Minibinder variants against MOB kinase activator-like 1 homolog C

The starting design was a helical minibinder of 63 residues, lying with its first helix across a mostly helical face of MOB kinase activator-like 1 homolog C. All structures and outcomes here were computed, and none was measured in an assay.

Target: MFKIFGSKAQTFKPKKSIKKGTKQYELHQKIKETLGSGDLTDAIKLPPDETLFEWLSVNTIDFFNQSNLLYGSITEFCTPKYCPSMSAGPQYEFLWADGKEIKKPIRVSAPAYVDYLMTWIQVQLDDEDIFPTKPTEDMPKNFLPTIKAIFKRLFRVYAHIYYSHMDRVSVLGVEAHLNTAFRHFYLFIKEFNLVDKKEMLPLQNIIDKINARKDI

Starting design: DSEIRTIVIFARFLLYMYNNGFQLPGIKEMFEEMLKILKESGSKDPNVQEVIEQLEEALEEMN

Predicted structure:
């Protein structure tokens, strides 16, 4: 069941690259330009003349990579002993199910949950029926439900880090960088309505602070 | 050493955000400190050497 935790203790790298010469690479360059302006509320918006499908696709890859690297930063402290369940404080426990191999939700440790999740996301991103690499007339039927499932579950990774590992993040001096990454993630899911409000309750305090800011 | 591995992983996270265009306060000073620690470690680990190169590239761009 936990066959990978020994290998997972090494170093983390981006799990999905965007290949040069593709439409996604061009959109990724536009993301970089917009983020460079420092205005996250503009950076997340669908650019003129671009499709929602391509925009969601490229940003999902970026958020997958960001979340994987961020979690990797605290894997030494996120062990089955310290985090025997995937949780965000005592009120929120997250059970794993993928709807295929694991249909009934199961309780797993936080590191096991994240491993299941990152593996599952990689499989979705590599599936041509969900994320076609060639132009299509229509968004694939399973695309938007898959995107929403990805972002919902990535939100849980942020929630777990904030509740269980902020002492480590603070000691490392990267709290502001975590907050920037989460603000970017939240603004994106808000703009495209990717995660139900109910699923965001664990981080409602942080979300309220983000929504109260007057950054434009 | 676990300290060095932790620094490698955090550097990769911050480098990913930097290379994606994020405006990160204090990032130059943080890259300089990480680079100093990794170089002084004397590590021959390819992962450490790769991060050292990436930090050096990022710092050069900031000049």
């Amino acid at each position: 069941m936990f066959k990978i935790f020994g290998s997972k203790a090494q170093t983390f790298k981006p799990k999905k690259s965007i290949k040069k010469g593709t439409k996604q690479y061009e959109l990724h360059q536009k993301i970089k330009e917009t983020l460079g302006s420092g205005d996250l509320t503009d950076a997340i918006k669908l650019p003129p003349d671009e499709t929602l499908f391509e925009w969601l696709s490229v940003n999902t890859i970026d958020f997958f990579n960001q979340s994987n690297l961020l979690y990797g930063s605290i894997t030494e402290f996120c062990t089955p002993k310290y985090c025997p369940s995937m949780s965000a404080g005592p009120q929120y426990e997250f059970l794993w199910a993928d709807g295929k191999e694991i249909k009934k939700p199961i309780r797993v440790s936080a590191p096991a949950y994240v491993d299941y999740l990152m593996t599952w996301i990689q499989v979705q991103l590599d599936d041509e029926d969900i994320f076609p690499t060639k132009p299509t007339e229509d968004m694939p039927k399973n695309f938007l439900p898959t995107i929403k499932a990805i972002f919902k579950r990535l939100f849980r990774v942020y929630a777990h880090i904030y509740y269980s590992h902020m002492d480590r993040v603070s000691v490392l001096g990267v709290e502001a960088h975590l907050n920037t990454a989460f603000r970017h993630f939240y603004l994106f899911i808000k703009e495209f309505n990717l995660v139900d409000k109910k699923e965001m309750l664990p981080l409602q305090n942080i979300i309220d602070k983000i929504n109260a800011r007057k950054d434009i | 050493d676990s300290e060095i591995r932790t620094i490698v992983i955090f550097a990769r996270f911050l480098l990913y955000m930097y290379n994606n265009g994020f405006q990160l306060p204090g990032i130059k000073e943080m890259f300089e400190e990480m680079l100093k620690i990794l170089k002084e470690s004397g590590s021959k680990d390819p992962n450490v050497q790769e991060v050292i190169e990436q930090l050096e590239e990022a710092l050069e761009e900031m000049n």

Along binder helix 1, Ser2 and Thr6 hydrogen-bonded to target Glu76, Phe13 rested on target Leu69 and Leu70, and Tyr16 hydrogen-bonded to target Asp62 and Asn65. The following loop ran past target Leu35, Gly36 and His184. Helices 2 and 3 reached the target through binder Met30 and Glu50. Every mutation below was made in the binder.

Trial 1. For the Phe22Tyr variant, binding was expected to be stronger than the starting design's. In the binder loop, Phe22 had sat against target Leu35, Gln66, Thr180 and His184. Tyrosine occupied the same site and added hydrogen bonds to target Gln66 and His184, so its hydroxyl probably suited the polar rim. Elsewhere, binder Arg5 gained a salt bridge to target Glu76. This variant became the running best.

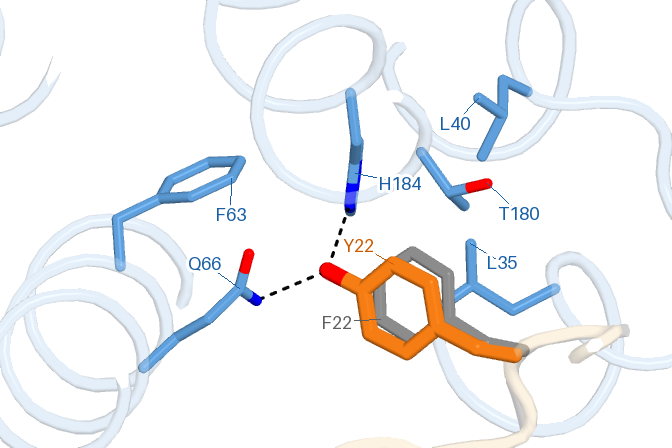
Phe22Tyr, with the old side chain in gray, the new one in orange, and target residues including Leu35, Gln66 and His184 in blue. The close-ups each come from a single predicted structure, whose polar contacts are dashed; some don't hold up in repeat predictions, and the text doesn't count them.

Trial 2. Binding was examined for Phe13Gly with Asn20Asp, and the predicted result was a large loss relative to the running best. In helix 1, Phe13 had covered target Leu69 and Leu70, and Asn20 had hydrogen-bonded to target His28. The variant could not be placed reliably on the target. Glycine plausibly emptied a hydrophobic site and loosened the helix, but the effects of the two mutations could not be separated. Neither was kept.

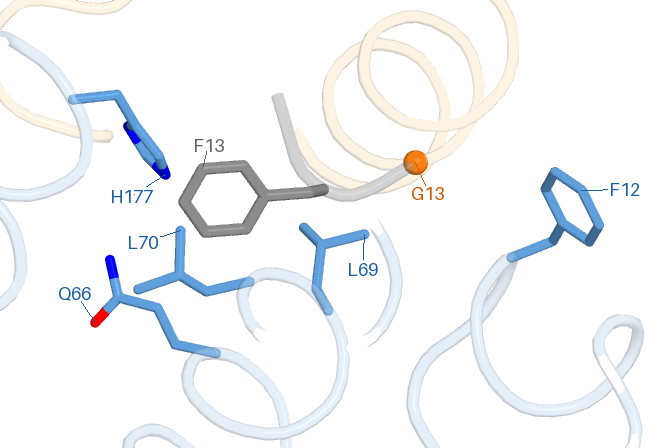
Phe13Gly near target Leu69, Leu70 and His177.

Trial 3. Logged Asn20Leu. Predicted affinity for the target: maintained. At the end of helix 1, the hydrogen bond to target His28 gave way to packing against target His28, Leu35 and Asp62. The exchange seemed roughly even, and the running best retained Asn20.

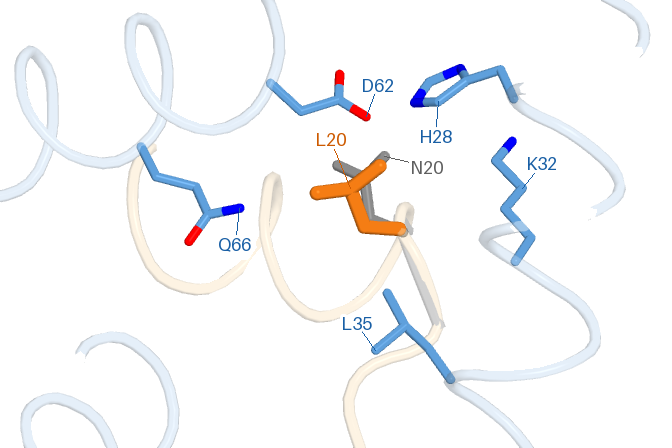
Asn20Leu beside target His28, Leu35 and Asp62.

Trial 4. Following Ile9Gln, the modelled complex was far more stable. Isoleucine in helix 1 had touched target Thr11, Phe12, Gly72 and Ser73. Glutamine preserved those contacts and hydrogen-bonded to the backbone of target Phe12. An amide can satisfy exposed loop backbone as a hydrocarbon cannot, which may explain the gain, although binder Arg12 and Tyr16 lost hydrogen bonds to target Thr11 and Asp62, respectively. Gln9 was carried forward.

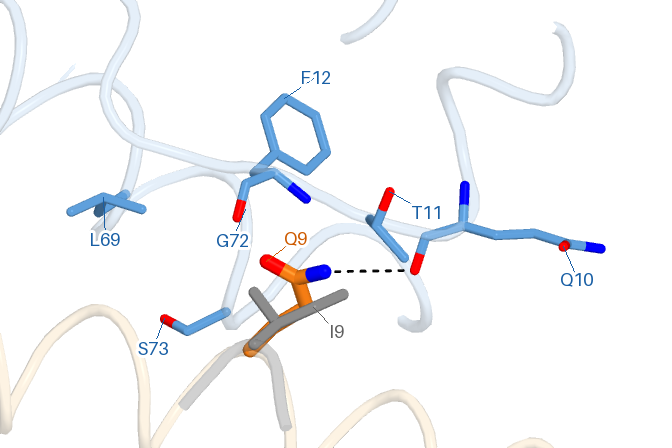
Ile9Gln among target Thr11, Phe12, Gly72 and Ser73.

Trial 5. For Glu50Asp, expected binding was on par with the running best's. Glu50 in helix 3 had formed a salt bridge with target Lys13, whereas the shorter aspartate made no lasting contact. The bridge apparently contributed little, as is common for charge pairs near solvent. Glu50 stayed.

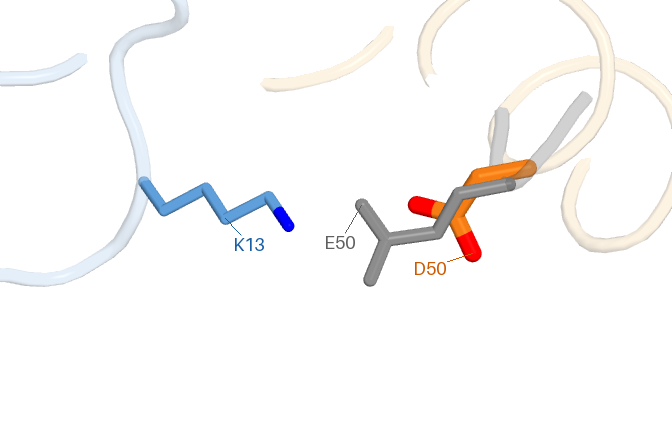
Glu50Asp with target Lys13.

Trial 6. The binding prediction for Phe13Tyr was a loss relative to the running best. Binder Phe13 by now touched target Ala181 as well as Leu69 and Leu70. Tyrosine held only the leucines, and binder Met17 lost contact with target Thr180. The hydroxyl found no hydrogen-bond partner on the target and was probably costly to bury among nonpolar side chains. The mutation was dropped.

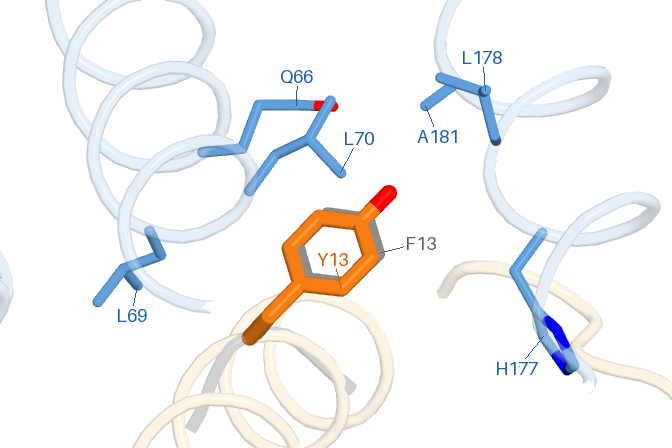
Phe13Tyr near target Leu69, Leu70 and Ala181.

Trial 7. Logged Gly21Arg. Computed affinity: about unchanged. Gly21 in the binder loop had made a main-chain hydrogen bond with target Gly36. Arginine preserved it and lay against target Lys32 and Leu35. Binder Asn19, however, lost its backbone hydrogen bond to target Lys32, and binder Gln23 its packing against target Gly36, perhaps cancelling any benefit. Gly21 remained.

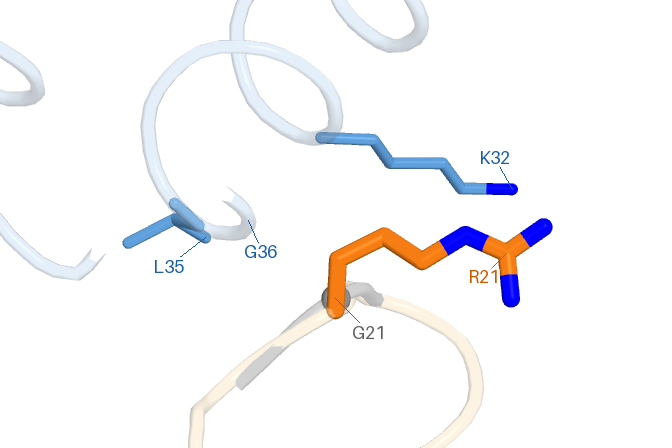
Gly21Arg beside target Lys32, Leu35 and Gly36.

Trial 8. Following Met30Lys, the complex was predicted to be about equally stable. Methionine in helix 2 had leaned on target Val174. Lysine, with its long aliphatic stem, did the same and added a hydrogen bond to the backbone of target Leu172. That bond may only have repaid the cost of drawing the charge out of water. The mutation was not adopted.

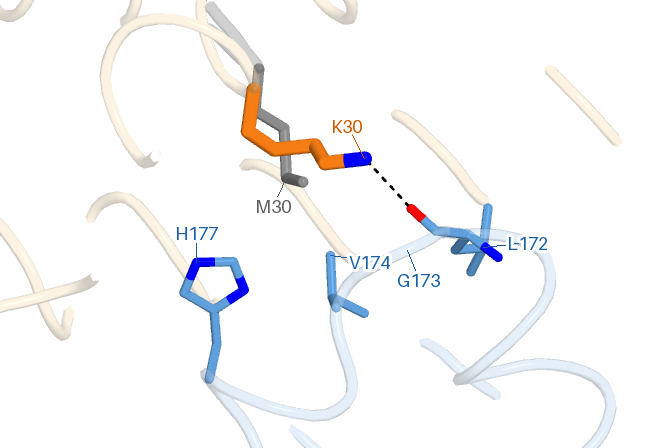
Met30Lys near target Leu172, Val174 and His177.

Trial 9. For the Gly21Leu variant, binding was expected to be far weaker than the running best's. The main-chain hydrogen bond with target Gly36 disappeared, and leucine settled against target Leu35, Asp62 and Gln66. Binder Met17 came away from target Thr180 and Ala181, and binder Phe10 from target Leu172. The branched side chain seemed to have wedged inward, displacing the loop and disturbing helix 1. The running best stood.

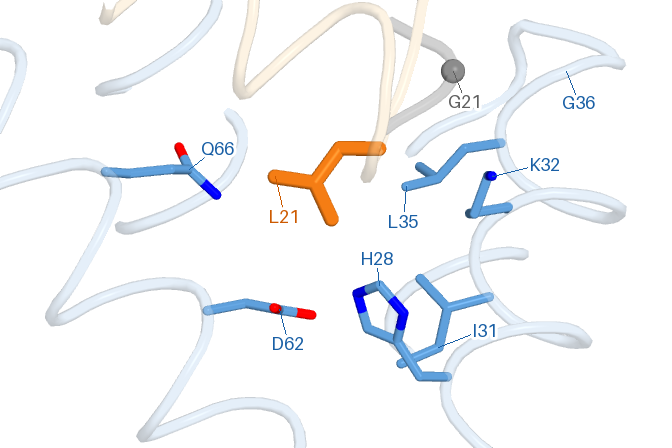
Gly21Leu among target Leu35, Gly36, Asp62 and Gln66.

Trial 10. Binding was modelled for Gly21Glu, and the result was parity with the running best. Glutamate touched target Lys32 without forming a salt bridge, and the backbone bond to target Gly36 survived. Since arginine had fared similarly, the loop's backbone position likely mattered more than charge here. Glycine was retained.

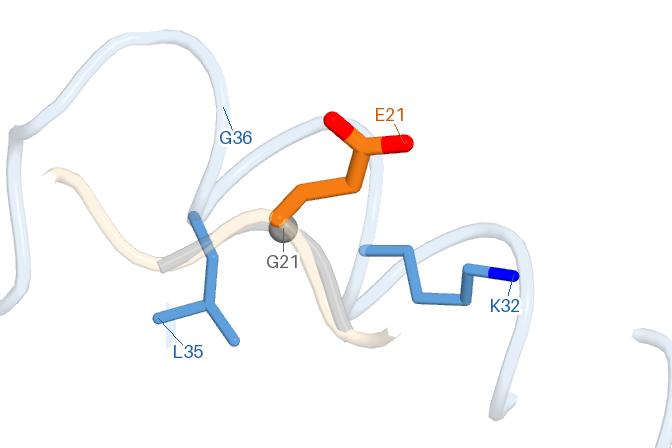
Gly21Glu with target Lys32, Leu35 and Gly36.

Trial 11. Logged Asn19Asp with Gly21Ala. Predicted affinity: maintained. Near the end of helix 1, Asp19 made the same backbone hydrogen bond to target Lys32 as asparagine had, an interaction that needs no particular side chain. Binder Ala21 added contact with that lysine and stayed bonded to target Gly36. Neither mutation was carried forward.

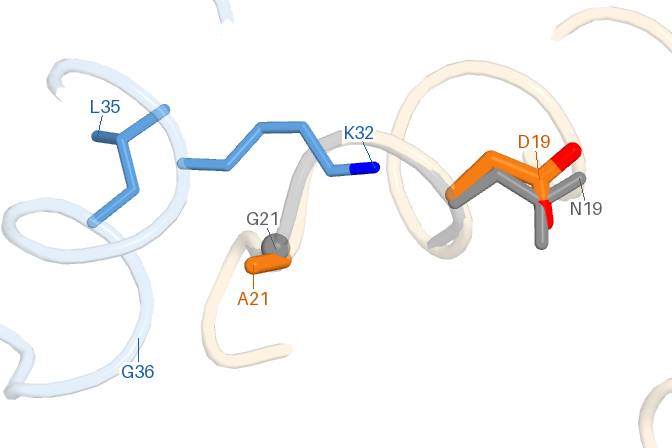
Asn19Asp and Gly21Ala near target Lys32, Leu35 and Gly36.

Trial 12. Following Met17Tyr, the computed complex was far less stable. Methionine in helix 1 had fitted against target Thr180 and Ala181. Tyrosine left target Thr180, touched Gln66 and Ala181, and hydrogen-bonded to the latter's backbone. These contacts alone did not explain so large a loss, though a rigid ring may fit poorly where a flexible chain had lain. Met17 stayed.

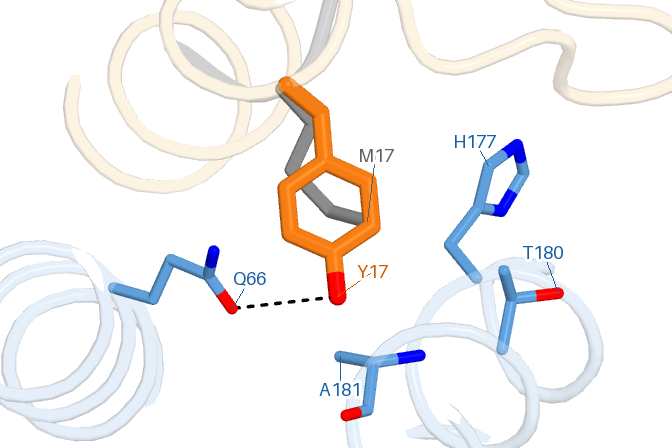
Met17Tyr beside target Gln66, Thr180 and Ala181.

Trial 13. For Phe13His, expected binding was weaker than the running best's. Like tyrosine, histidine reached target Leu69 and Leu70 but not Ala181. Binder Ser2 also lost its hydrogen bond to target Glu76. The smaller, more polar ring was probably a poorer match for this hydrophobic patch, and it was set aside.

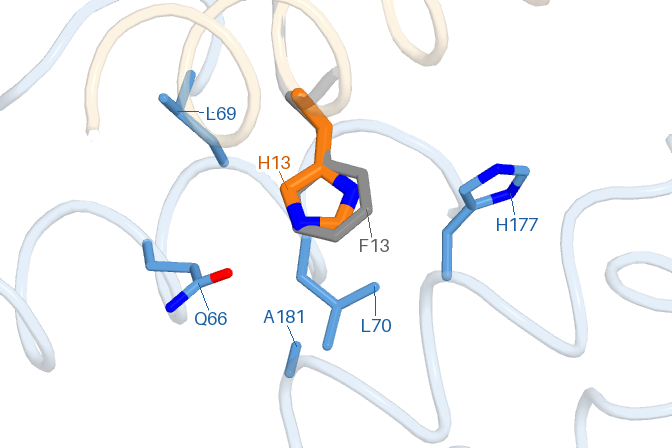
Phe13His with target Leu69, Leu70 and Ala181.

Trial 14. Binding was examined for Phe13Trp with Met30Glu, and the predicted result was a gain over the running best. Tryptophan stayed on target Leu69 and Leu70 and exchanged Ala181 for Val174, His177 and Leu178. Binder residue 30 moved from target Val174 to His177, where glutamate made a hydrogen bond. The broader, largely nonpolar ring, the new polar contact, or both could have been responsible, since neither mutation was tried alone. Both were carried forward.

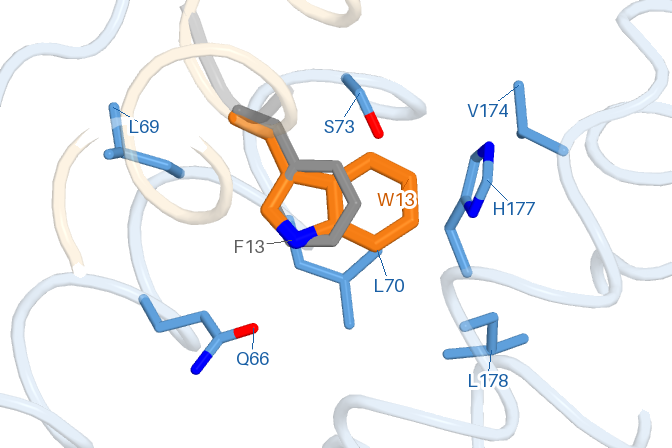
Phe13Trp among target Leu69, Leu70, Val174, His177 and Leu178.

Trial 15. Logged Phe10Val. Modelled affinity: improved. Phenylalanine in helix 1 had touched target Ser73, Leu172 and Val174, and valine gave up the last of these. Binder Thr6 gained contact with target Leu172, and binder Arg5 now packed against target Glu76. A smaller residue may have let the helix seat better alongside the binder's bulky Trp13. Val10 was kept.

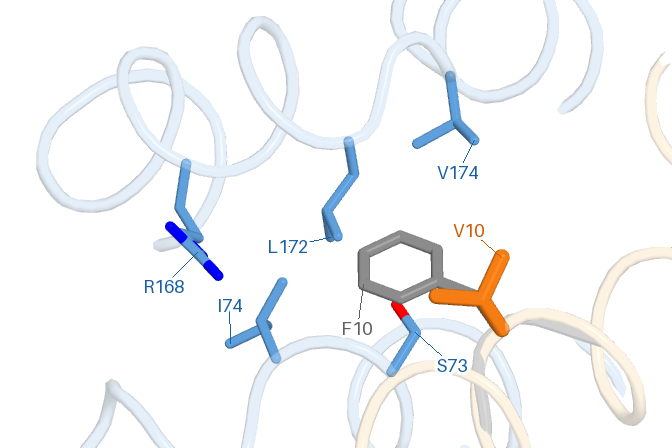
Phe10Val near target Ser73, Leu172 and Val174.

The best design overall came from trial 15 and carried Ile9Gln, Phe10Val, Phe13Trp, Phe22Tyr and Met30Glu. It was predicted to bind far better than the starting design, with a confidently modelled interface.

Final design: DSEIRTIVQVARWLLYMYNNGYQLPGIKEEFEEMLKILKESGSKDPNVQEVIEQLEEALEEMN

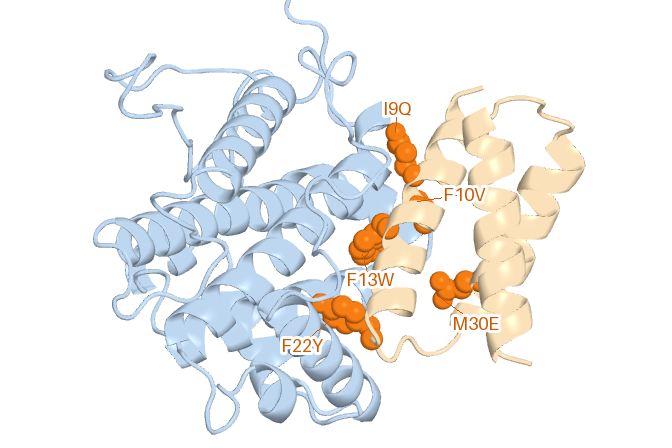
The final complex, with the target in pale blue, the binder in pale orange, and side chains that differ from the start as orange spheres.

Taken together, the predictions favored an interface carried by binder helix 1 and the loop after it. At its center, they favored a large, mostly nonpolar aromatic at position 13 over target Leu69 and Leu70, best as tryptophan paired with binder Glu30 beside target His177. In that setting they preferred compact valine at position 10. Flexible methionine outranked tyrosine at position 17.

Around this center, they favored polar groups with partners in reach: binder Tyr22 between target Gln66 and His184, and binder Gln9 beside target Phe12. The glutamine's hydrogen bond was absent from the final model, so it may not be the whole reason for that gain. Binder positions 19, 20 and 50 tolerated the substitutions of trials 11, 3 and 5, and position 21 accepted small or charged residues that preserved its backbone bond to target Gly36. The predictions disfavored leucine at 21, tyrosine at 17, tyrosine or histidine at 13, and Gly13 combined with Asp20.